User: The target is a DUF3606 domain-containing protein from Brevundimonas: MNQALWVHTADRIMKRDWCIGTADAGVSPEQLERAWRDGETPEAFVTWFAQKYDLIRFDPNPYRPSKA

The starting antibody Fv, numbered sequentially along each chain, is: VH: QVQLVESGGGVVRPGRSLRLSCAASGFSSNHLTINWVRQAPGKGLEWVAYIASEGSVTYYRDSVKGRFTISRDDSKNTLYLQMNSLRTEDTAVYYCARRPRVLRGRIKNERGKGVWGLGTTVTVSS VL: DIVMTQSPLSLSVTPGEPASISCRSSQSLLNSAGINDLDWYLQKPGHSPQLLIYLASRRASGVPDRFSGSGSGTEYTLKISRVEAEDVGVYYCMQSFLPRLTFGQGTKLEIK

Here is the predicted structure of the unmutated complex.
């Protein structure tokens, strides 16, 4: 996955799951470039960043059954 | 009160395996983000591995990648570090630790301060 | 990985006198929101590490106000305004700018 597509995908995942873009959340271009260069998936990086700052995950279906 | 307790350390020969446990109390384990950090005798702190509170997101330091596996068992409120193909360089005290949770630039409560276990000792020697 | 370099590696201080420890990173730890992803830990003899300062300058709960952190980008400083006997131990800076955390080498503080 090329870098531009990777960065765009990370931004879309963060907006989808945490309702905030990577730039507005404080992710720097250097963090994104390093994650891409290290072969991380956009989801893995965004999940790590969001949990570091305890962002509230968006739940589009709050009525789904809880997992055992 | 939030606690992390490590166990499973011991003395083994190179090439063998150990599984470390990190038992959590005062937290629901399905919200645990955990790092394993080690300290060789007389040396500094060295990060080893990370596991996210949900999903399968993990990170490893390069020197242990492919040999160590971090996992969780939420039914037991416990996280694990499976250490395979152990080397003498892996000799250390192993800590499990939760980093501080920071909301709006501040740690808001006692549960958000982070916590380190007391450590468990792994010795790899011929 | 981000290399963290502490100076000095050892420090001997007369009680009541100030102490200062510096930490340099191989790349900026300042994110786009203006946050410096640098923490300071103290490991007292025989104990696990404990958080002193987070995000470069904020004291953790229960940490005396004689401890202060400053710095930005690649240069950070921990200061103790008046060293006490309970402050002995090894001080580590740590970056969390990237998922693969890295620590400085540690600074051993002793009482003269």
């Amino acid at each position: 996955m090329n870098q531009a597509l990777w960065v765009h995908t990370a931004d879309r995942i963060m907006k989808r799951d945490w309702c905030i873009g990577t730039a507005d959340a404080g992710v720097s271009p250097e963090q994104l470039e390093r994650a891409w260069r290290d072969g991380e998936t956009p989801e893995a990086f965004v999940t790590w960043f969001a949990q570091k700052y305890d962002l509230i995950r968006f739940d589009p279906n709050p009525y789904r059954p809880s997992k055992a | 009160q939030v606690q992390l307790v490590e166990s499973g350390g011991g003395v083994v020969r190179p090439g063998r395996s150990l599984r470390l446990s990190c038992a959590a109390s005062g937290f629901s384990s399905n919200h645990l983000t955990i790092n394993w950090v080690r300290q060789a005798p007389g040396k500094g702190l060295e990060w080893v591995a990370y596991i996210a509170s949900e999903g399968s997101v993990t990170y490893y330091r390069d020197s242990v990648k492919g040999r160590f596996t971090i996992s969780r068992d939420d039914s037991k409120n416990t996280l694990y570090l499976q250490m395979n193909s152990l080397r003498t360089e892996d000799t250390a005290v192993y800590y499990c630790a939760r980093r501080p949770r920071v909301l709006r630039g501040r740690i808001k409560n006692e549960r958000g301060k982070g916590v380190w276990g007391l450590g468990t000792t792994v010795t790899v020697s011929s | 990985d981000i290399v963290m370099t502490q100076s000095p590696l050892s420090l001997s201080v007369t009680p009541g006198e100030p102490a200062s420890i510096s930490c340099r990173s191989s790349q900026s730890l300042l994110n786009s929101a203006g946050i410096n992803d640098l923490d300071w830990y103290l490991q007292k003899p025989g104990h696990s590490p404990q958080l002193l300062i987070y995000l470069a300058s904020r004291r953790a709960s229960g940490v005396p106000d004689r401890f202060s952190g400053s710095g930005s980008g690649t240069e950070y400083t921990l200061k103790i305004s008046r060293v006490e006997a309970e402050d002995v131990g090894v001080y580590y800076c740590m970056q969390s700018f990237l998922p693969r955390l890295t620590f400085g080498q540690g600074t051993k503080l002793e009482i003269k």

Every structure and effect on binding here is computed, not measured.

Light Leu98 packs against target Gln31 and Arg34. Would methionine in its place make binding worse or better?

Advisor: Better, by prediction, and this becomes the baseline. Methionine keeps both contacts and adds target Ala35 and Phe45, probably because its longer, flexible side chain reaches this hydrophobic patch.

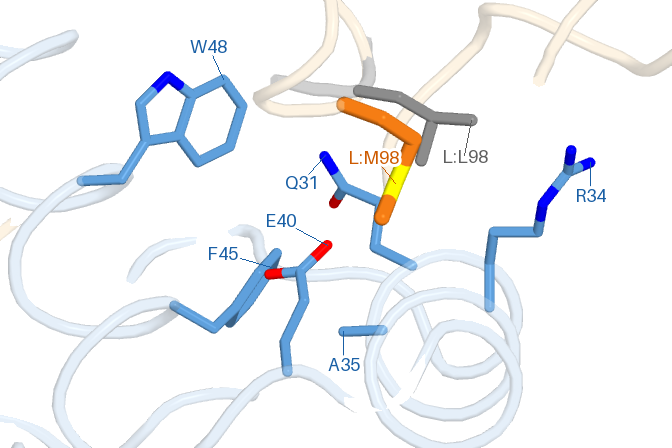
Methionine (orange) in place of light Leu98 (gray), with target Gln31, Arg34, Ala35 and Phe45 (blue). Here and below, any dashes link polar atoms that lie close in one sampled model; the description keeps to bonds found in a majority of the models.

User: Light Asn31 hydrogen-bonds to target Tyr53. With aspartate in its place, does binding go down?

Advisor: No, predicted binding stays about level, and the baseline stands. Aspartate only grazes Tyr53, so that hydrogen bond seems dispensable.

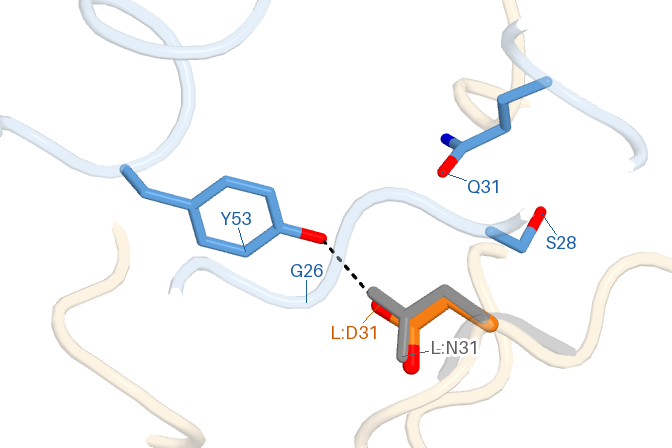
Aspartate in place of light Asn31, with target Gly26, Ser28, Gln31 and Tyr53.

User: Light Pro99 rests against target Glu40, Phe45 and Trp48. How would you categorise leucine in its place?

Advisor: Affinity-reducing, as modelled, so proline stays. Leucine loses Phe45, and heavy Tyr59 loses hydrogen bonds to target Glu40 and Ala44. Proline's compact ring may help both chains seat properly.

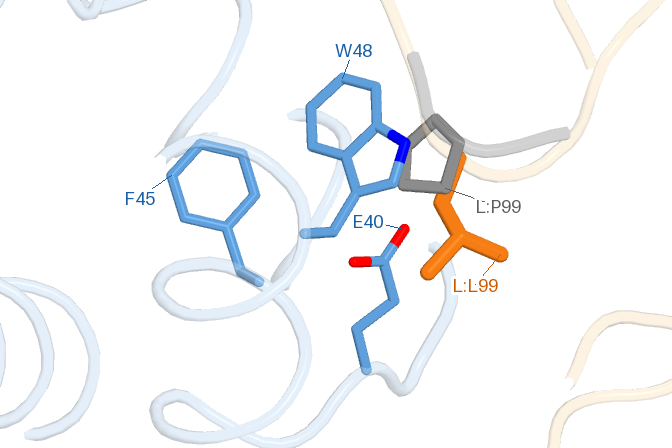
Leucine in place of light Pro99, with target Glu40, Phe45 and Trp48.

User: Heavy Glu54 grazes target Gln51, and heavy Arg101 forms a salt bridge with target Asp54. With isoleucine in place of Glu54 and glycine in place of Arg101, does the binder attach better?

Advisor: No, it is predicted to attach about as before, and neither is kept. Isoleucine lies against target Trp18, Thr47, Gln51 and Arg57, while glycine gives up the salt bridge. Gain and loss may cancel.

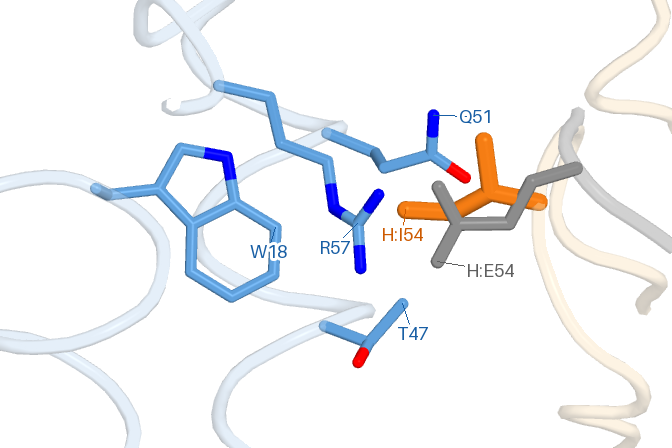
Isoleucine in place of heavy Glu54, with target Trp18, Thr47, Gln51 and Arg57.

User: Heavy Val57 touches target Ala44 and Thr47. Does asparagine there, with glutamate in place of light Pro99 beside target Glu40, Phe45 and Trp48, cost any binding?

Advisor: Yes, the predicted loss is large, and both are dropped. No reliable pose emerges, so it is only a guess that these polar groups suit the hydrophobic surfaces poorly, or that Glu40 repels the glutamate.

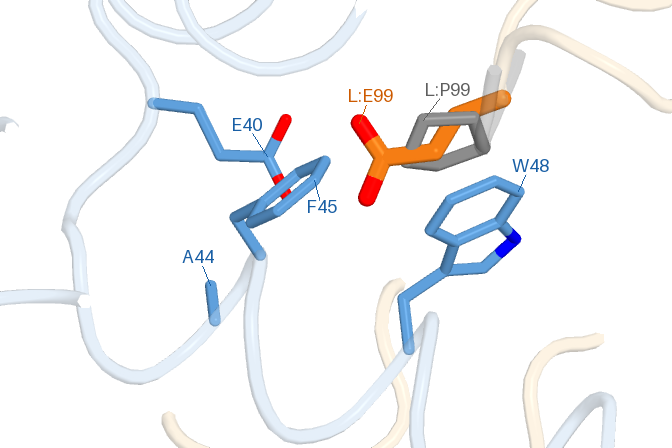
Glutamate in place of light Pro99, with target Glu40, Ala44, Phe45 and Trp48.

User: Light Ala33 skims target Gly26, and light Phe97 meets target Gln31 through packing and a backbone hydrogen bond. Would leucine in place of Ala33 and tryptophan in place of Phe97 bind worse or better?

Advisor: Better, the prediction says, and both join the baseline. Leucine settles against Gly26, tryptophan adds target Glu30 and Arg34, and light Ser32 gains hydrogen bonds to the target backbone. The larger side chains plausibly cover more surface, though this trial cannot divide the credit.

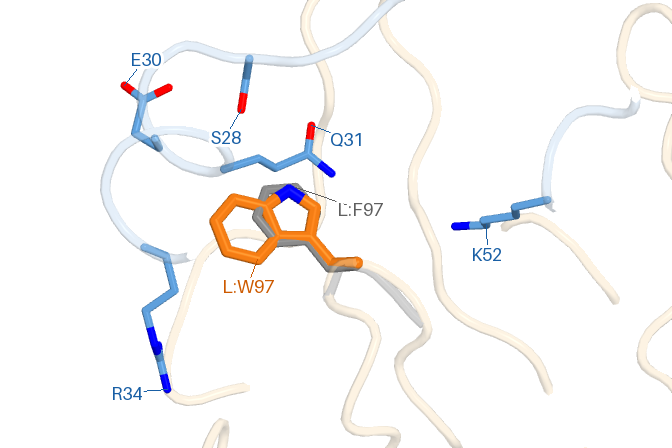
Tryptophan in place of light Phe97, with target Glu30, Gln31 and Arg34.

User: Light Leu30 brushes target Ser28, and light Pro99 sits on target Phe45 and Trp48. With isoleucine in place of Leu30 and asparagine in place of Pro99, does binding fall?

Advisor: Yes, predicted binding falls, so the baseline holds. Isoleucine makes no lasting contact, while asparagine hydrogen-bonds to target Glu40 but loses Phe45. That echoes leucine at this position and casts suspicion on removing proline.

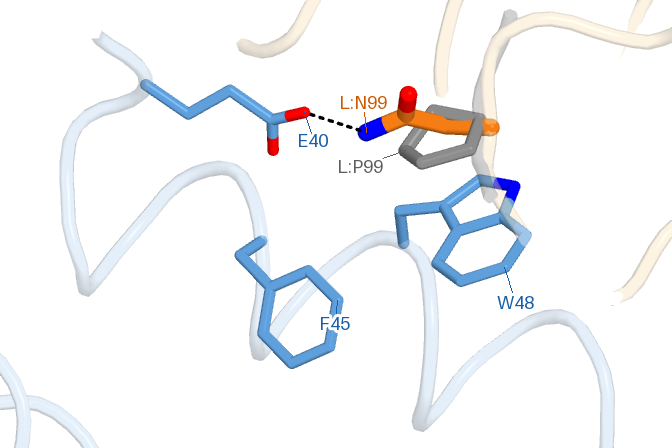
Asparagine in place of light Pro99, with target Glu40, Phe45 and Trp48.

User: Heavy Tyr50 leans on target Trp48, and light Met98 spans target Gln31, Arg34, Ala35 and Phe45. Categorise glycine in place of Tyr50 with valine in place of Met98.

Advisor: Strongly affinity-reducing, by prediction, and neither is kept. Glycine loses Trp48, and valine retains only Arg34. Both shorter residues probably leave gaps, and either could dominate the loss.

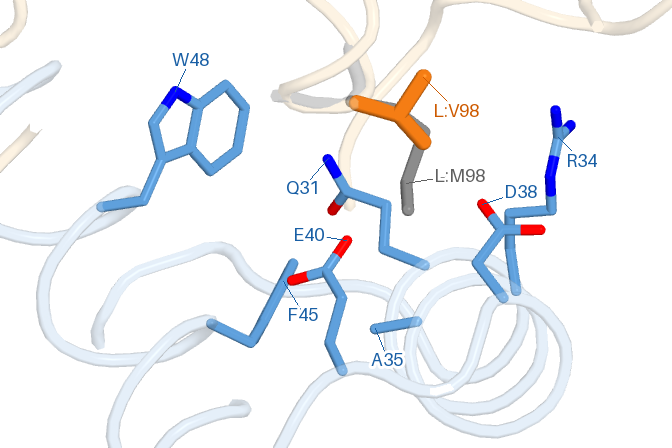
Valine in place of light Met98, with target Gln31, Arg34, Ala35 and Phe45.

User: Heavy Thr33 touches target Gln51, and light Trp97 covers target Glu30, Gln31 and Arg34. With serine in place of Thr33 and phenylalanine in place of Trp97, is attachment better?

Advisor: No, modelled attachment is weaker, and the baseline stays. Serine scarcely reaches Gln51, phenylalanine holds only Gln31, and light Ser32 loses its recently gained hydrogen bonds. Reduced coverage at either site could be responsible.

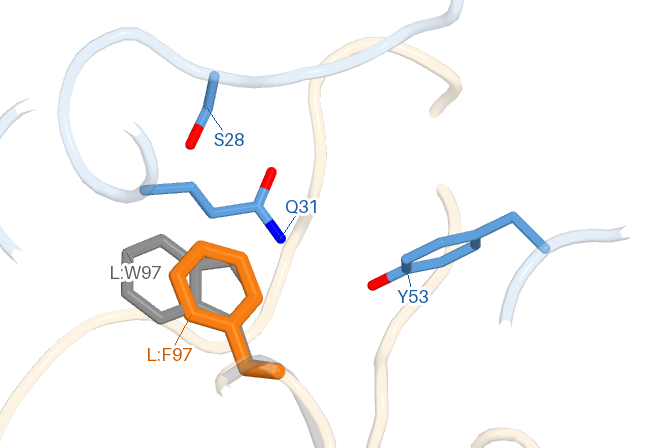
Phenylalanine in place of light Trp97, the old binder overlaid on the new pose, with target Ser28, Gln31 and Tyr53.

User: Does glutamine in place of light Leu30, which just brushes target Ser28, cost anything?

Advisor: No, predicted binding holds, though leucine stays. Glutamine finds no stable target contact, suggesting a peripheral position.

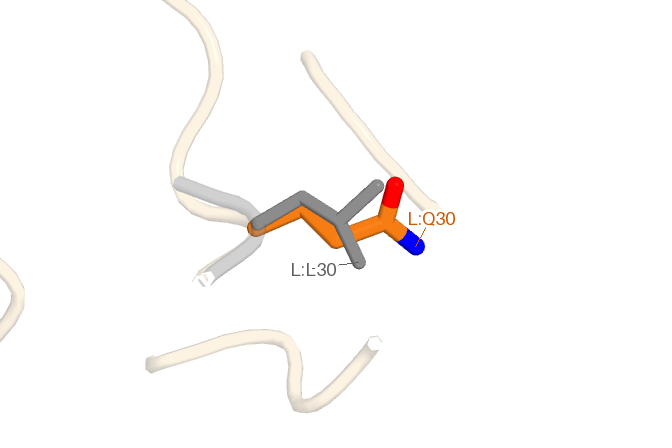
Glutamine in place of light Leu30, with no target residue close enough to draw.

User: Heavy Gly105 has no consistent target contact. Would phenylalanine in its place be worse or better?

Advisor: Neither, as computed, so glycine remains. The ring also finds no partner, and bulk alone seems to add nothing.

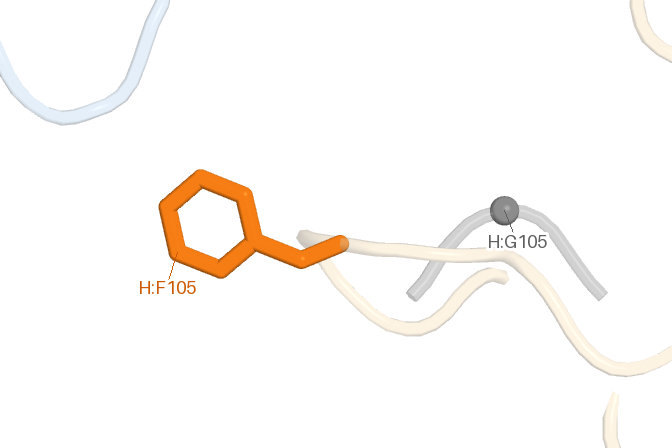
Phenylalanine in place of heavy Gly105, the old binder overlaid on the new pose, with no target residue nearby.

User: Heavy Ala52 lightly touches target Thr47 and Gln51. With serine in its place, does binding drop?

Advisor: No, it is expected to stay level, and alanine is retained. Serine merely skims Gln51, its hydroxyl apparently gaining no bond to the target.

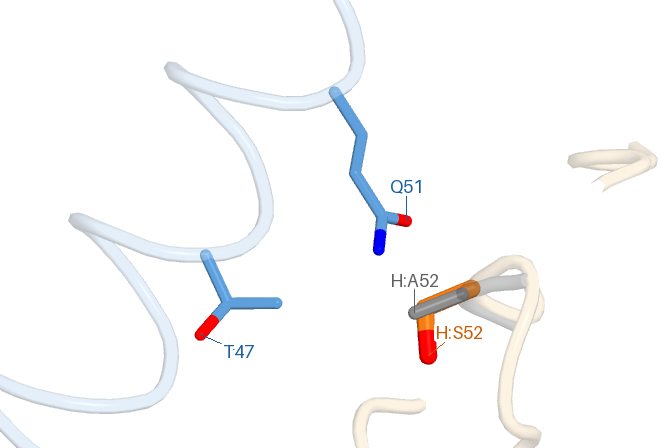
Serine in place of heavy Ala52, with target Thr47 and Gln51.

User: Heavy Thr33 packs against target Gln51, which heavy Ser53 hydrogen-bonds through backbone and side chain. Categorise alanine in place of Thr33 with asparagine in place of Ser53.

Advisor: Affinity-neutral in the prediction, so neither is adopted. Alanine hardly reaches Gln51, while asparagine keeps the backbone bond and trades the other for packing. This tolerance hints that losing light Trp97 mattered more than losing heavy Thr33 earlier.

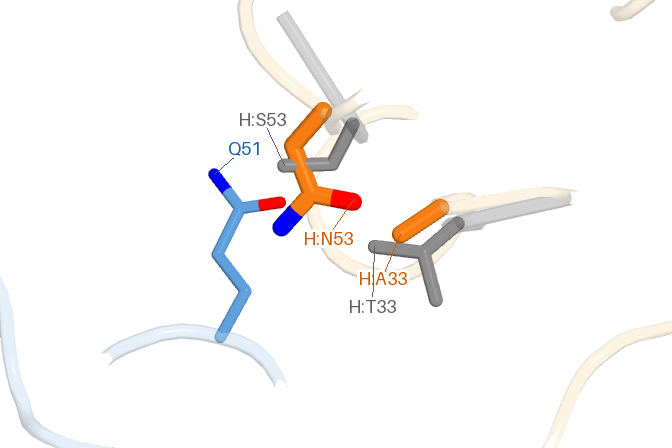
Alanine in place of heavy Thr33 and asparagine in place of heavy Ser53, with target Gln51.

User: Light Trp97 and Met98 together cover target Glu30, Gln31, Arg34, Ala35 and Phe45. With phenylalanine in place of Trp97 and leucine in place of Met98, does the binder attach better?

Advisor: No, it is predicted to attach far less well, and the baseline stands. There is no trustworthy pose to explain why, but the result fits the earlier gains involving these positions.

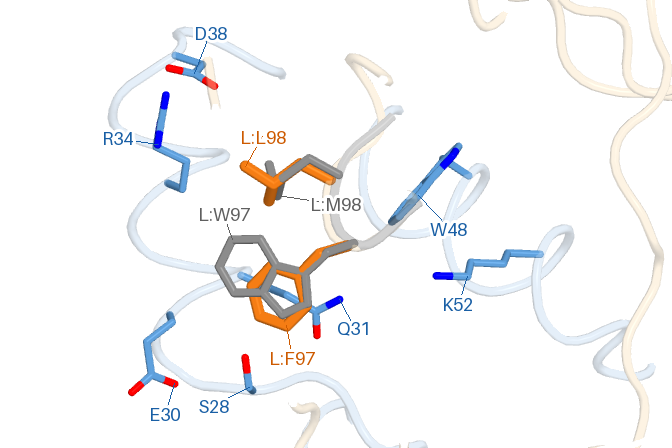
Phenylalanine in place of light Trp97 and leucine in place of light Met98, with target Glu30, Gln31 and Arg34.

User: Light Ser32 hydrogen-bonds to the backbone of target Ala23, Gly26 and Val27, and light Leu55 grazes target Tyr53. Does glycine in place of Ser32, with tyrosine in place of Leu55, cost binding?

Advisor: No, it gains predicted binding, and both enter the baseline. Glycine keeps only the backbone-to-backbone bond with Gly26, and tyrosine still only grazes Tyr53, so local contacts don't explain the gain. Elsewhere, heavy Arg99 sheds its like-charge approach to target Lys52, bonds to target Gln51 and forms a salt bridge with target Asp54. Either substitution might permit a shift in seating.

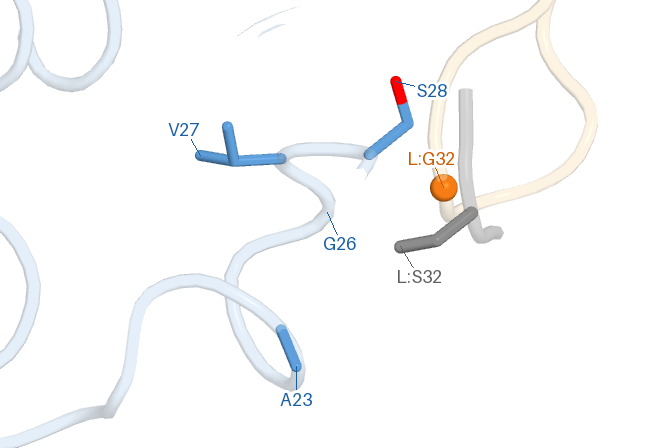
Glycine in place of light Ser32, with target Ala23, Gly26, Val27 and Ser28.

User: Heavy Ser53 bonds to target Gln51, while light Asp37 makes a salt bridge with target Lys52 and a hydrogen bond to target Tyr53. With aspartate in place of Ser53 and leucine in place of Asp37, does binding go down?

Advisor: Yes, sharply in the prediction, and both are discarded. The new aspartate preserves the Gln51 bonds, but leucine loses both polar interactions, and heavy Arg99 loses its salt bridge. Leaving Lys52 without its charged partner is the likelier cause, though it is not isolated.

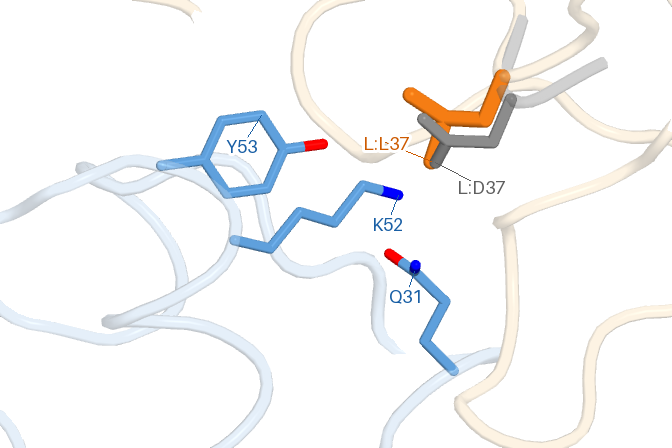
Leucine in place of light Asp37, with target Gln31, Lys52 and Tyr53.

User: Light Gly32 shares a backbone hydrogen bond with target Gly26. Would proline in its place be worse or better?

Advisor: Worse, as modelled, so glycine stays. Proline touches target Gly26, Val27 and Ser28, but the bond disappears, and light Trp97 loses target Arg34. Proline's rigidity and lack of an amide hydrogen probably outweigh the added packing.

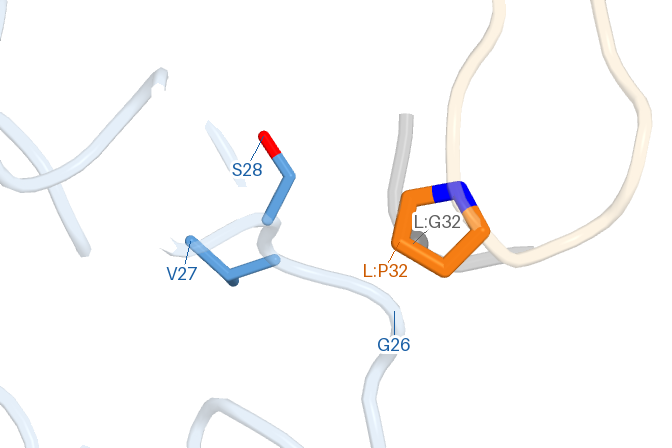
Proline in place of light Gly32, with target Gly26, Val27 and Ser28.

User: Which design is best overall, and what does this target want?

Advisor: The best carries light Gly32, Leu33, Tyr55, Trp97 and Met98, with the heavy chain unchanged. It has a confidently modelled interface and is predicted to bind far better than the start: VH: QVQLVESGGGVVRPGRSLRLSCAASGFSSNHLTINWVRQAPGKGLEWVAYIASEGSVTYYRDSVKGRFTISRDDSKNTLYLQMNSLRTEDTAVYYCARRPRVLRGRIKNERGKGVWGLGTTVTVSS VL: DIVMTQSPLSLSVTPGEPASISCRSSQSLLNGLGINDLDWYLQKPGHSPQLLIYYASRRASGVPDRFSGSGSGTEYTLKISRVEAEDVGVYYCMQSWMPRLTFGQGTKLEIK

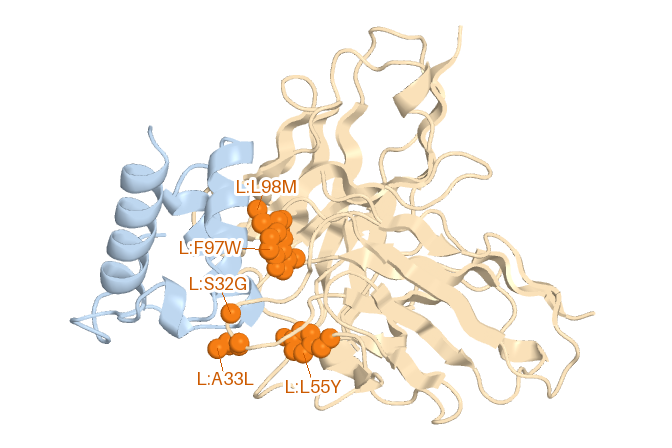
The final complex, target pale blue and binder pale orange, with side chains that differ from the start as orange spheres.

The predictions favor a large aromatic at light 97 across target Glu30, Gln31 and Arg34, flexible methionine at light 98 reaching target Ala35 and Phe45, and proline at light 99 against target Phe45 and Trp48. Heavy Tyr50, Val57 and Tyr59 extend this packing over target Ala44, Thr47 and Trp48. They also favor complementary charges, with light Asp37 facing target Lys52 and heavy Arg99 facing target Asp54, and a small residue at light 32 whose backbone can bond to target Gly26.

They argue against proline at light 32 and against replacing light Pro99. From paired substitutions, they also caution against shrinking light 97, light 98 or heavy 50, and against removing the charge at light 37.